# Changing a minibinder against TsaE

The target was tRNA threonylcarbamoyladenosine biosynthesis protein TsaE from Chloroflexota.

Target sequence: MNSKIIKSKSAQETLMIGEKIASKLKGNEIILLFGELGSGKTTLSQGLIKGLGYEGWPRSPSFVIVKEYKVKYKIQHMDFYRLDDLASLLGFGIEDYLNMDSIKIIEWPEIGMELMNKEYLKINISKTKSNDNRIINITSVGNLNFNIK

Starting binder: MTLEEFQRMVERALEQLEEALPGSEIEFIRPPPARKGDRLLFVFSARRNGREERYHVLASPDEELKFRDRR

The predicted pose of the binder on its target:
């Protein structure tokens, strides 16, 4: 079983967890971020991107589906929130993006799960009773050899 | 979609990206590939402090393109 649960007490800790995950990436991973609105997916994404060496602008307009940039690796930060179904994903050619030699960070991946039959890192972020606390569940799926401590 | 509608969509997306990314040089890179349905994919380059980001925008002619920060 390649799964780990980490507790985060703040947005800053969530960011640092993203940075630690990034230190173990090889440059071709699919990373799927699950969680309800306001759970910290974007903060974790920013931590991942920062850990990969990117110091760019953190904001992304809601009408942007993919934000793409390169440091050591090509990074594609995707957000499927505005998409209604699998047909919408196929309509804009998501399979081409998934097949690129890049790190893909995907927020709200649920509608595209049928396309994720390869190795990926699943990260689920849950709120707790405390507004600042989060539970971050990291699962390596497929033959992806990934371990975060 | 007419050429005029296409040009207006590019102009609206450019304006919204300029507002969202102050200090960036933003350029429409090329026409989107053919798409099914009523939305087209547009690609813009934004350059700031020697770094390039590419923004892939999915939009239709009638769609309002306003910046919404999701954080």
């Amino acid at each position: 079983m390649n799964s780990k649960i980490i507790k985060s007490k703040s947005a800053q800790e969530t960011l640092m967890i993203g940075e630690k995950i990034a230190s173990k990436l090889k440059g071709n991973e699919i990373i799927l971020l699950f969680g309800e609105l306001g759970s910290g997916k974007t903060t974790l994404s920013q931590g991942l991107i920062k850990g990969l060496g990117y110091e760019g602008w953190p904001r992304s307009p809601s009408f942007v589906i993919v934000k793409e940039y390169k440091v050591k690796y090509k990074i594609q930060h995707m957000d499927f929130y505005r998409l209604d179904d699998l047909a919408s994903l196929l309509g804009f050619g998501i399979e081409d993006y998934l097949n690129m030699d890049s790190i893909k960070i995907i927020e709200w991946p649920e509608i595209g799960m049928e396309l994720m039959n390869k190795e990926y890192l699943k990260i689920n972020i849950s709120k707790t009773k405390s507004n600042d606390n989060r539970i971050i569940n990291i699962t390596s799926v497929g033959n992806l050899n990934f371990n975060i401590k | 979609m007419t050429l005029e509608e296409f040009q207006r969509m590019v102009e609206r997306a450019l304006e919204q990206l300029e507002e969202a990314l102050p200090g960036s040089e933003i350029e429409f890179i090329r026409p989107p590939p053919a798409r099914k349905g009523d939305r087209l994919l547009f690609v813009f380059s934004a350059r700031r402090n020697g770094r390039e980001e590419r923004y892939h925008v999915l939009a239709s002619p009638d769609e309002e393109l306003k910046f919404r920060d999701r954080r």

Every structure, gain, loss and tie described here was computed rather than measured.

## Trial 1: R35->E + F67->W + D69->E + R70->Y

Binder R35 hydrogen-bonded to the backbone of target G91 and F92, and binder F67 lay against target R59 and P61. Binder D69 and R70 formed salt bridges with target R59 and D79, respectively.

Compared with the starting design, the first incumbent, these changes produced looser predicted binding. The variant could not be placed reliably. Removing both arginines may have cost useful polar contacts.

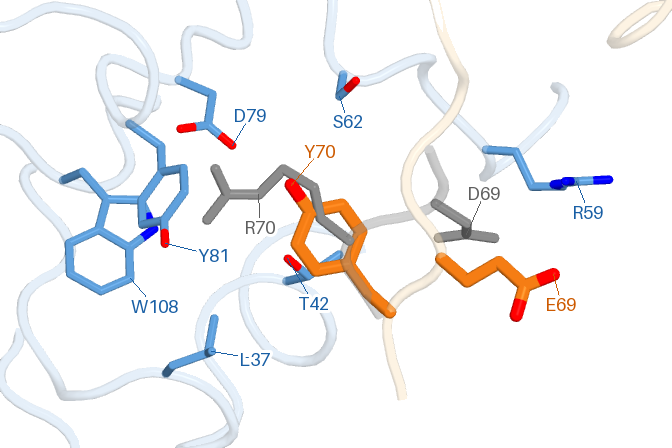
R70->Y and D69->E near target R59, S62, D79 and Y81, with old side chains gray, new ones orange and target residues blue. Throughout, dashed lines are the polar contacts of just the one model drawn; the discussion ignores those that don't recur across predictions.

## Trial 2: R51->Y + E53->R

On the binder's third strand, R51 rested against target Y54, while E53 hydrogen-bonded to that tyrosine and paired with target K67.

With both changes, engagement was predicted to be impaired, and no dependable pose emerged. Reversing the charge beside target K67 plausibly turned attraction into repulsion.

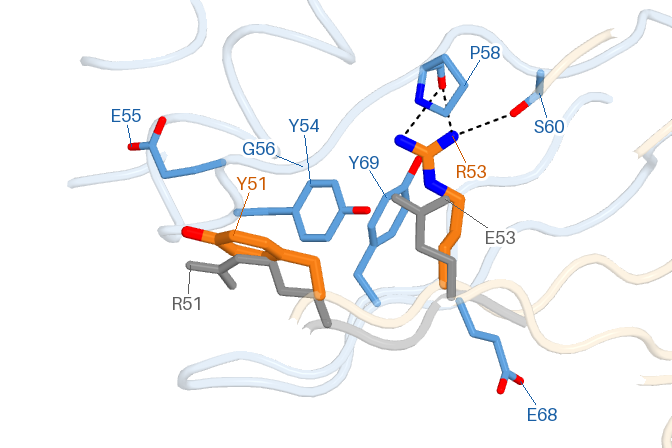
E53->R and R51->Y near target Y54, E68 and Y69.

## Trial 3: E63->Q + F67->M

Binder loop residue E63 formed a salt bridge with target R82, and binder F67 touched target R59 and P61.

Bearing these substitutions, the binder bound with about the same predicted strength, and the incumbent stayed. Q63 had no lasting partner, while M67 met target P61 and F63. A new salt bridge from binder R35 to target D96 may have offset the lost one.

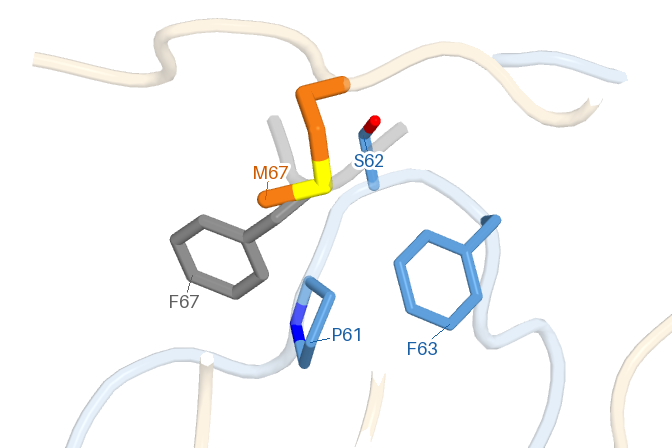
F67->M beside target P61, S62 and F63.

## Trial 4: R35->E + E52->L + R54->L + R70->Q

Binder R35 and R70 held target G91/F92 and D79, respectively. On the third strand, binder E52 grazed target E68 and Y69, and binder R54 paired backbones with target E68.

This set gave looser computed binding than the incumbent, with no trustworthy pose. As in trial 1, losing R35 and R70 was a possible cause.

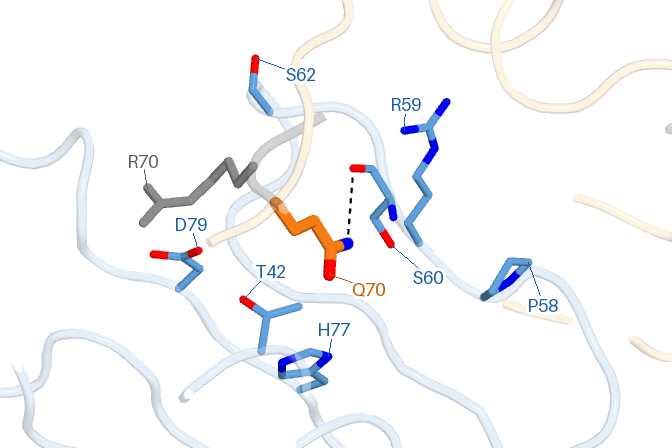
R70->Q near target R59, S62 and D79.

## Trial 5: L17->I + E53->L + D69->E

L17, in the binder's first helix, touched target F63. Binder E53 and D69 paired with target K67 and R59, respectively.

Modelled engagement was impaired, and the placement was uncertain. Leucine could supply neither the salt bridge nor the hydrogen bond of E53, which may have contributed.

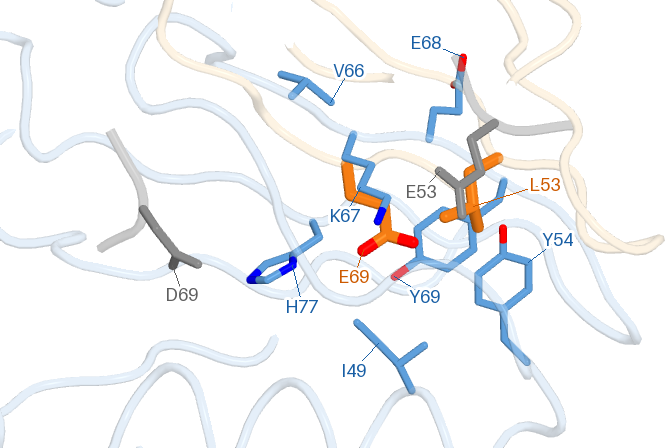
E53->L and D69->E, with target Y54, K67 and Y69.

## Trial 6: L17->I + D69->P

Binder L17 leaned on target F63, and binder D69 attracted target R59.

The variant was predicted to bind less strongly and lacked a reliable pose. Isoleucine branches closer to the backbone, and proline is uncharged and stiff, so either could have disturbed the fit.

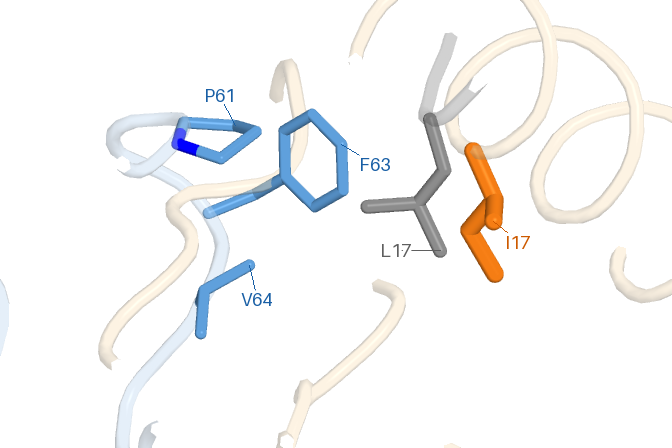
L17->I near target P61, F63 and V64.

## Trial 7: P22->T + E63->R

Binder loop residue P22 brushed target W57, and binder E63 paired with target R82.

The pair produced looser predicted binding than the incumbent, without a settled pose. Neutral glutamine had been tolerated at binder position 63 in trial 3, but arginine may have repelled target R82.

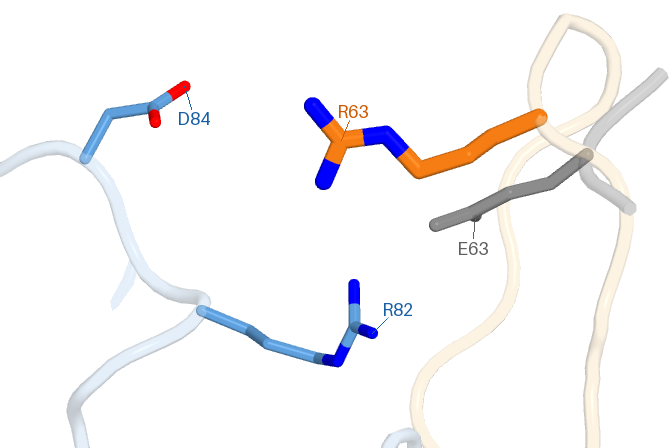
E63->R near target R82 and D84.

## Trial 8: Y55->R + L58->F + F67->I + R71->E

On the binder's third strand, Y55 touched target V64 and K67, and L58 touched target I65 and F92. Binder F67 met target R59 and P61, and terminal R71 met target T42.

Engagement was expected to be impaired, and no convincing complex formed in the model. Added bulk at 58 or positive charge near target K67 might have been responsible.

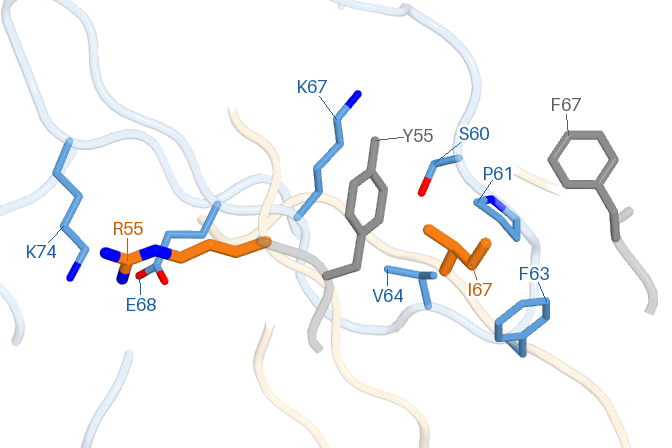
Y55->R and F67->I near target P61, F63, V64 and K67.

## Trial 9: L17->V + A20->M + R70->L

Binder L17 contacted target F63, binder A20 skimmed target W57 and P61, and binder R70 paired with target D79.

So substituted, the binder bound less strongly in the prediction, and its position was unresolved. Shortening L17 and removing the salt bridge were both plausible costs.

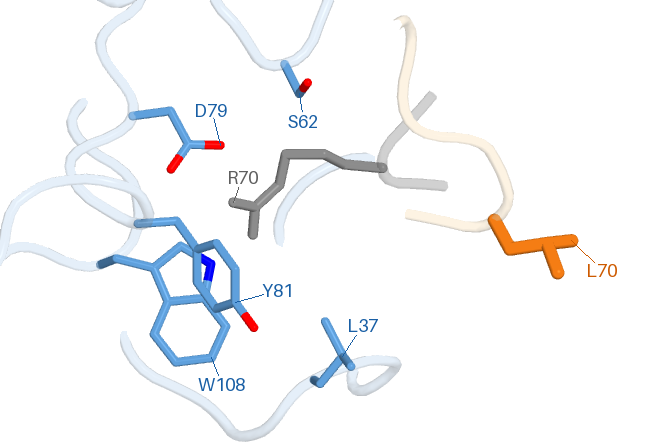
R70->L near target S62, D79 and Y81.

## Trial 10: L21->M + P32->R + K36->I + R71->H

All lay in binder loops. L21 touched target W57 and R71 touched target T42, while P32 and K36 had no consistent partners.

Together the changes produced tighter predicted binding, and the variant became the incumbent. M21 kept the tryptophan contact, R32 and H71 made no stable contacts, and I36 settled against target S88, G91 and F92. Covering that phenylalanine with a nonpolar side chain probably helped, as might new backbone pairing between binder L58 and target F63.

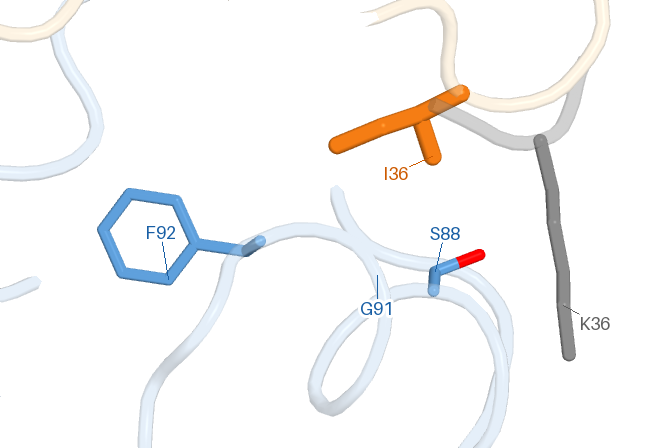
K36->I beside target S88, G91 and F92.

## Trial 11: A20->P + R48->K + E53->R

Binder A20 lightly touched target R59, binder R48 lay against target W57, and binder E53 held target Y54 and K67.

Predicted engagement was severely impaired, with no credible pose. The charge reversal of trial 2 recurred here, and proline may also have distorted the binder's helix.

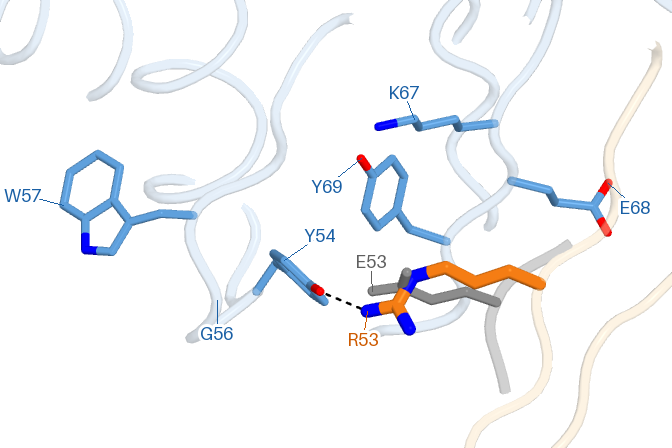
E53->R near target Y54, W57 and K67.

## Trial 12: M21->Y + F67->P

Binder M21 touched target W57, and binder F67 now lay over target S60 and P61.

This variant was computed to bind more strongly and replaced the incumbent. The pose shifted: Y21 contacted target W57 and P61 and hydrogen-bonded to target S60, while P67 made only glancing contact. Tyrosine's ring and hydroxyl seemed to suit this partly polar loop, although neither change was tested alone.

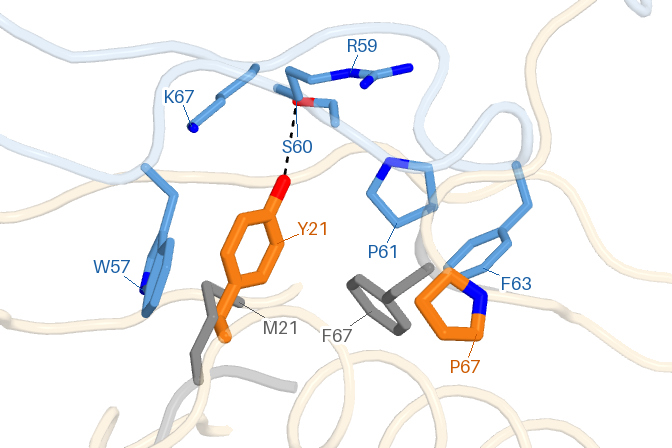
M21->Y and F67->P with target W57, S60, P61 and F63.

## Trial 13: F6->V + I36->V

F6, in the binder's first helix, had no regular target contact. Binder I36 touched target S88 and F92.

The smaller residues gave tighter predicted binding and were carried forward. V36 kept the same partners and V6 gained none, so the contacts did not explain the gain.

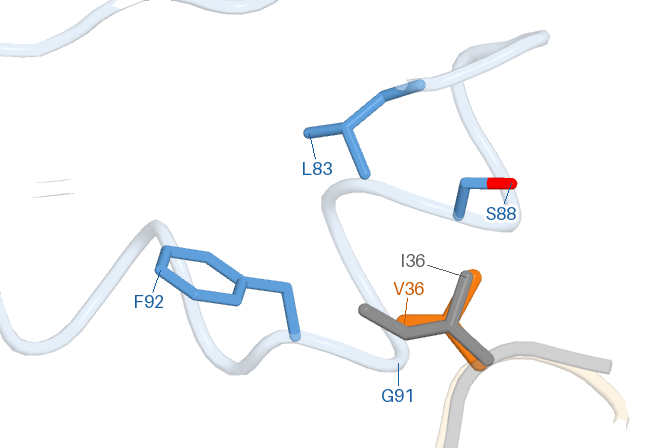
I36->V beside target S88, G91 and F92.

## Trial 14: Q16->A + R51->I

Binder Q16 rested on target F63, and binder R51 now skirted target G53, K70 and V71.

Modelled engagement was enhanced, making this the incumbent. A16 still met target F63, and I51 grazed target Y69, K70 and V71. Contacts changed little, but removing a positive charge near target K70 may have helped.

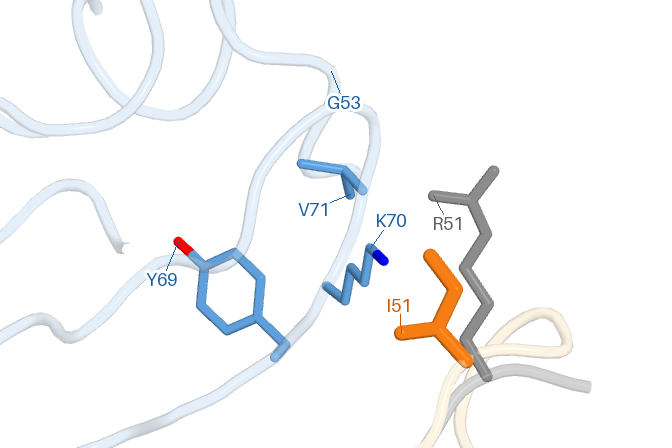
R51->I near target Y69, K70 and V71.

## Trial 15: E27->T + Y55->N + R70->M

E27, on the binder's first strand, had no persistent partner, and binder Y55 touched target V64 and K67. Binder R70 by now sat against the like-charged target R59.

Bearing these changes, the binder was predicted to bind more strongly and became the incumbent. T27 stayed unengaged, N55 retained target V64, and M70 lay along target R59, S60 and P61. Methionine plausibly relieved repulsion. In trials 1, 4 and 9, by contrast, replacing R70 had removed a salt bridge.

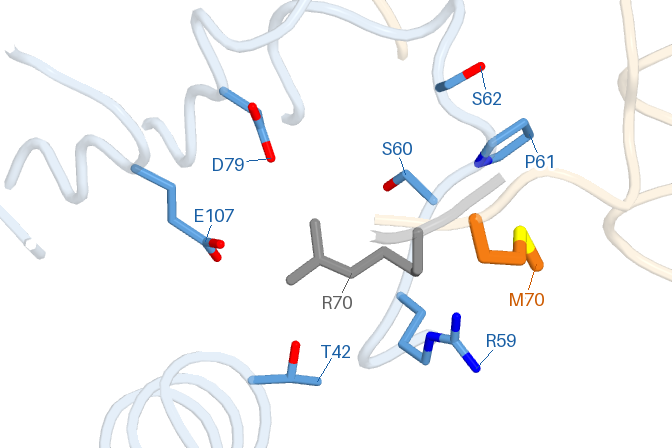
R70->M beside target R59, S60 and P61.

## Trial 16: R47->L + N55->G

R47, on the binder's second strand, brushed target W57, and binder N55 contacted target V64.

The pair produced much looser computed binding than the incumbent. L47 remained peripheral, G55 hardly reached the target, and binder R32 lost the contacts it had acquired with target D96 and Y97. Glycine may have removed packing and loosened the pairing strand.

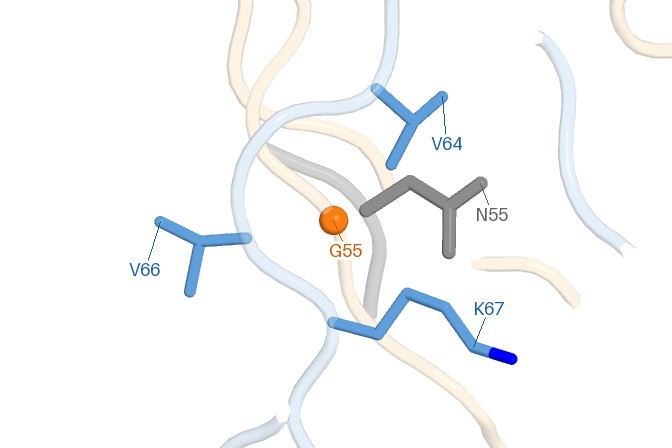
N55->G near target V64, V66 and K67.

## Trial 17: Y21->L + R32->E + N55->Q + E63->Y

Binder Y21 engaged target W57, S60 and P61, and binder N55 touched target V64. Binder R32 and E63 formed salt bridges with target D96 and R82, respectively.

Engagement was predicted to be greatly impaired, so the incumbent stood. L21 kept only target W57, E32 disengaged, Q55 moved to target K67, and Y63 hydrogen-bonded to target R82. Losing both salt bridges along with the contacts of Y21 probably added up.

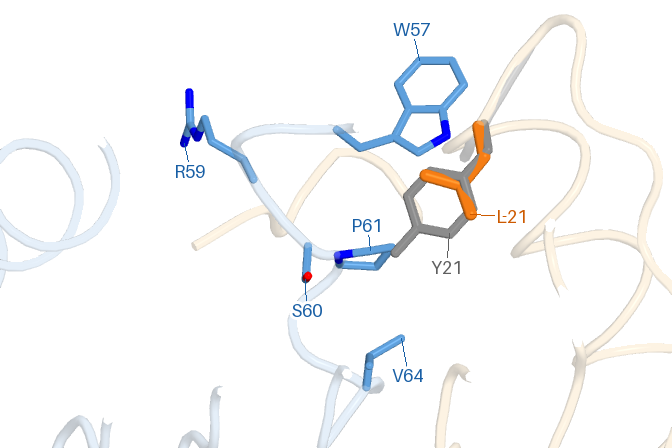
Y21->L near target W57, S60 and P61.

## The resulting design

The best design came from trial 15 and accumulated the changes of trials 10 and 12 through 15. Its predicted binding was far better than at the start, and its interface was modelled with confidence.

Final binder: MTLEEVQRMVERALEALEEAYPGSEITFIRPRPARVGDRLLFVFSARRNGIEERNHVLASPDEELKPRDMH

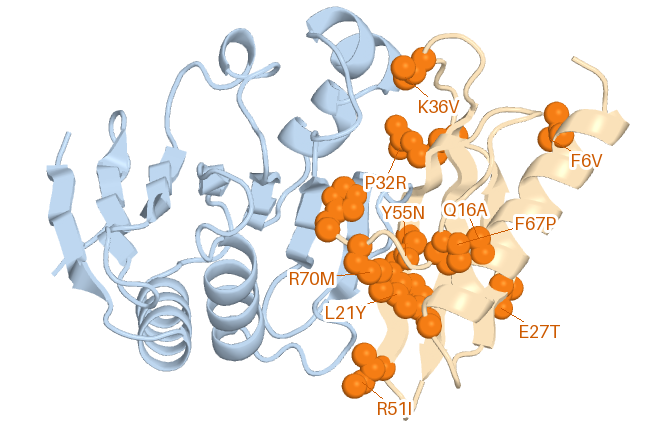
The final complex, with the target pale blue, the binder pale orange and side chains that differ from the start as orange spheres.

## What the predictions favored

The interface centered on binder R54, H56 and L58, whose backbones paired with target F63 through E68. Around them, the predictions favored nonpolar cover: binder A16, L17 and V57 on target F63, and valine or isoleucine at binder 36 on target F92. The target loop from W57 to P61 suited a tyrosine at binder 21 and, in the later pose, uncharged methionine at 70.

The favored charges were complementary, with binder E53 facing target K67 and binder R32 facing target D96. Binder E63 faced target R82, although that pairing appeared dispensable in one trial.

The predictions argued against reversing those charges, placing glycine at binder 55 in the pairing strand, or putting proline at 20 in the helix. Because changes always came in groups, each of these preferences remained an inference.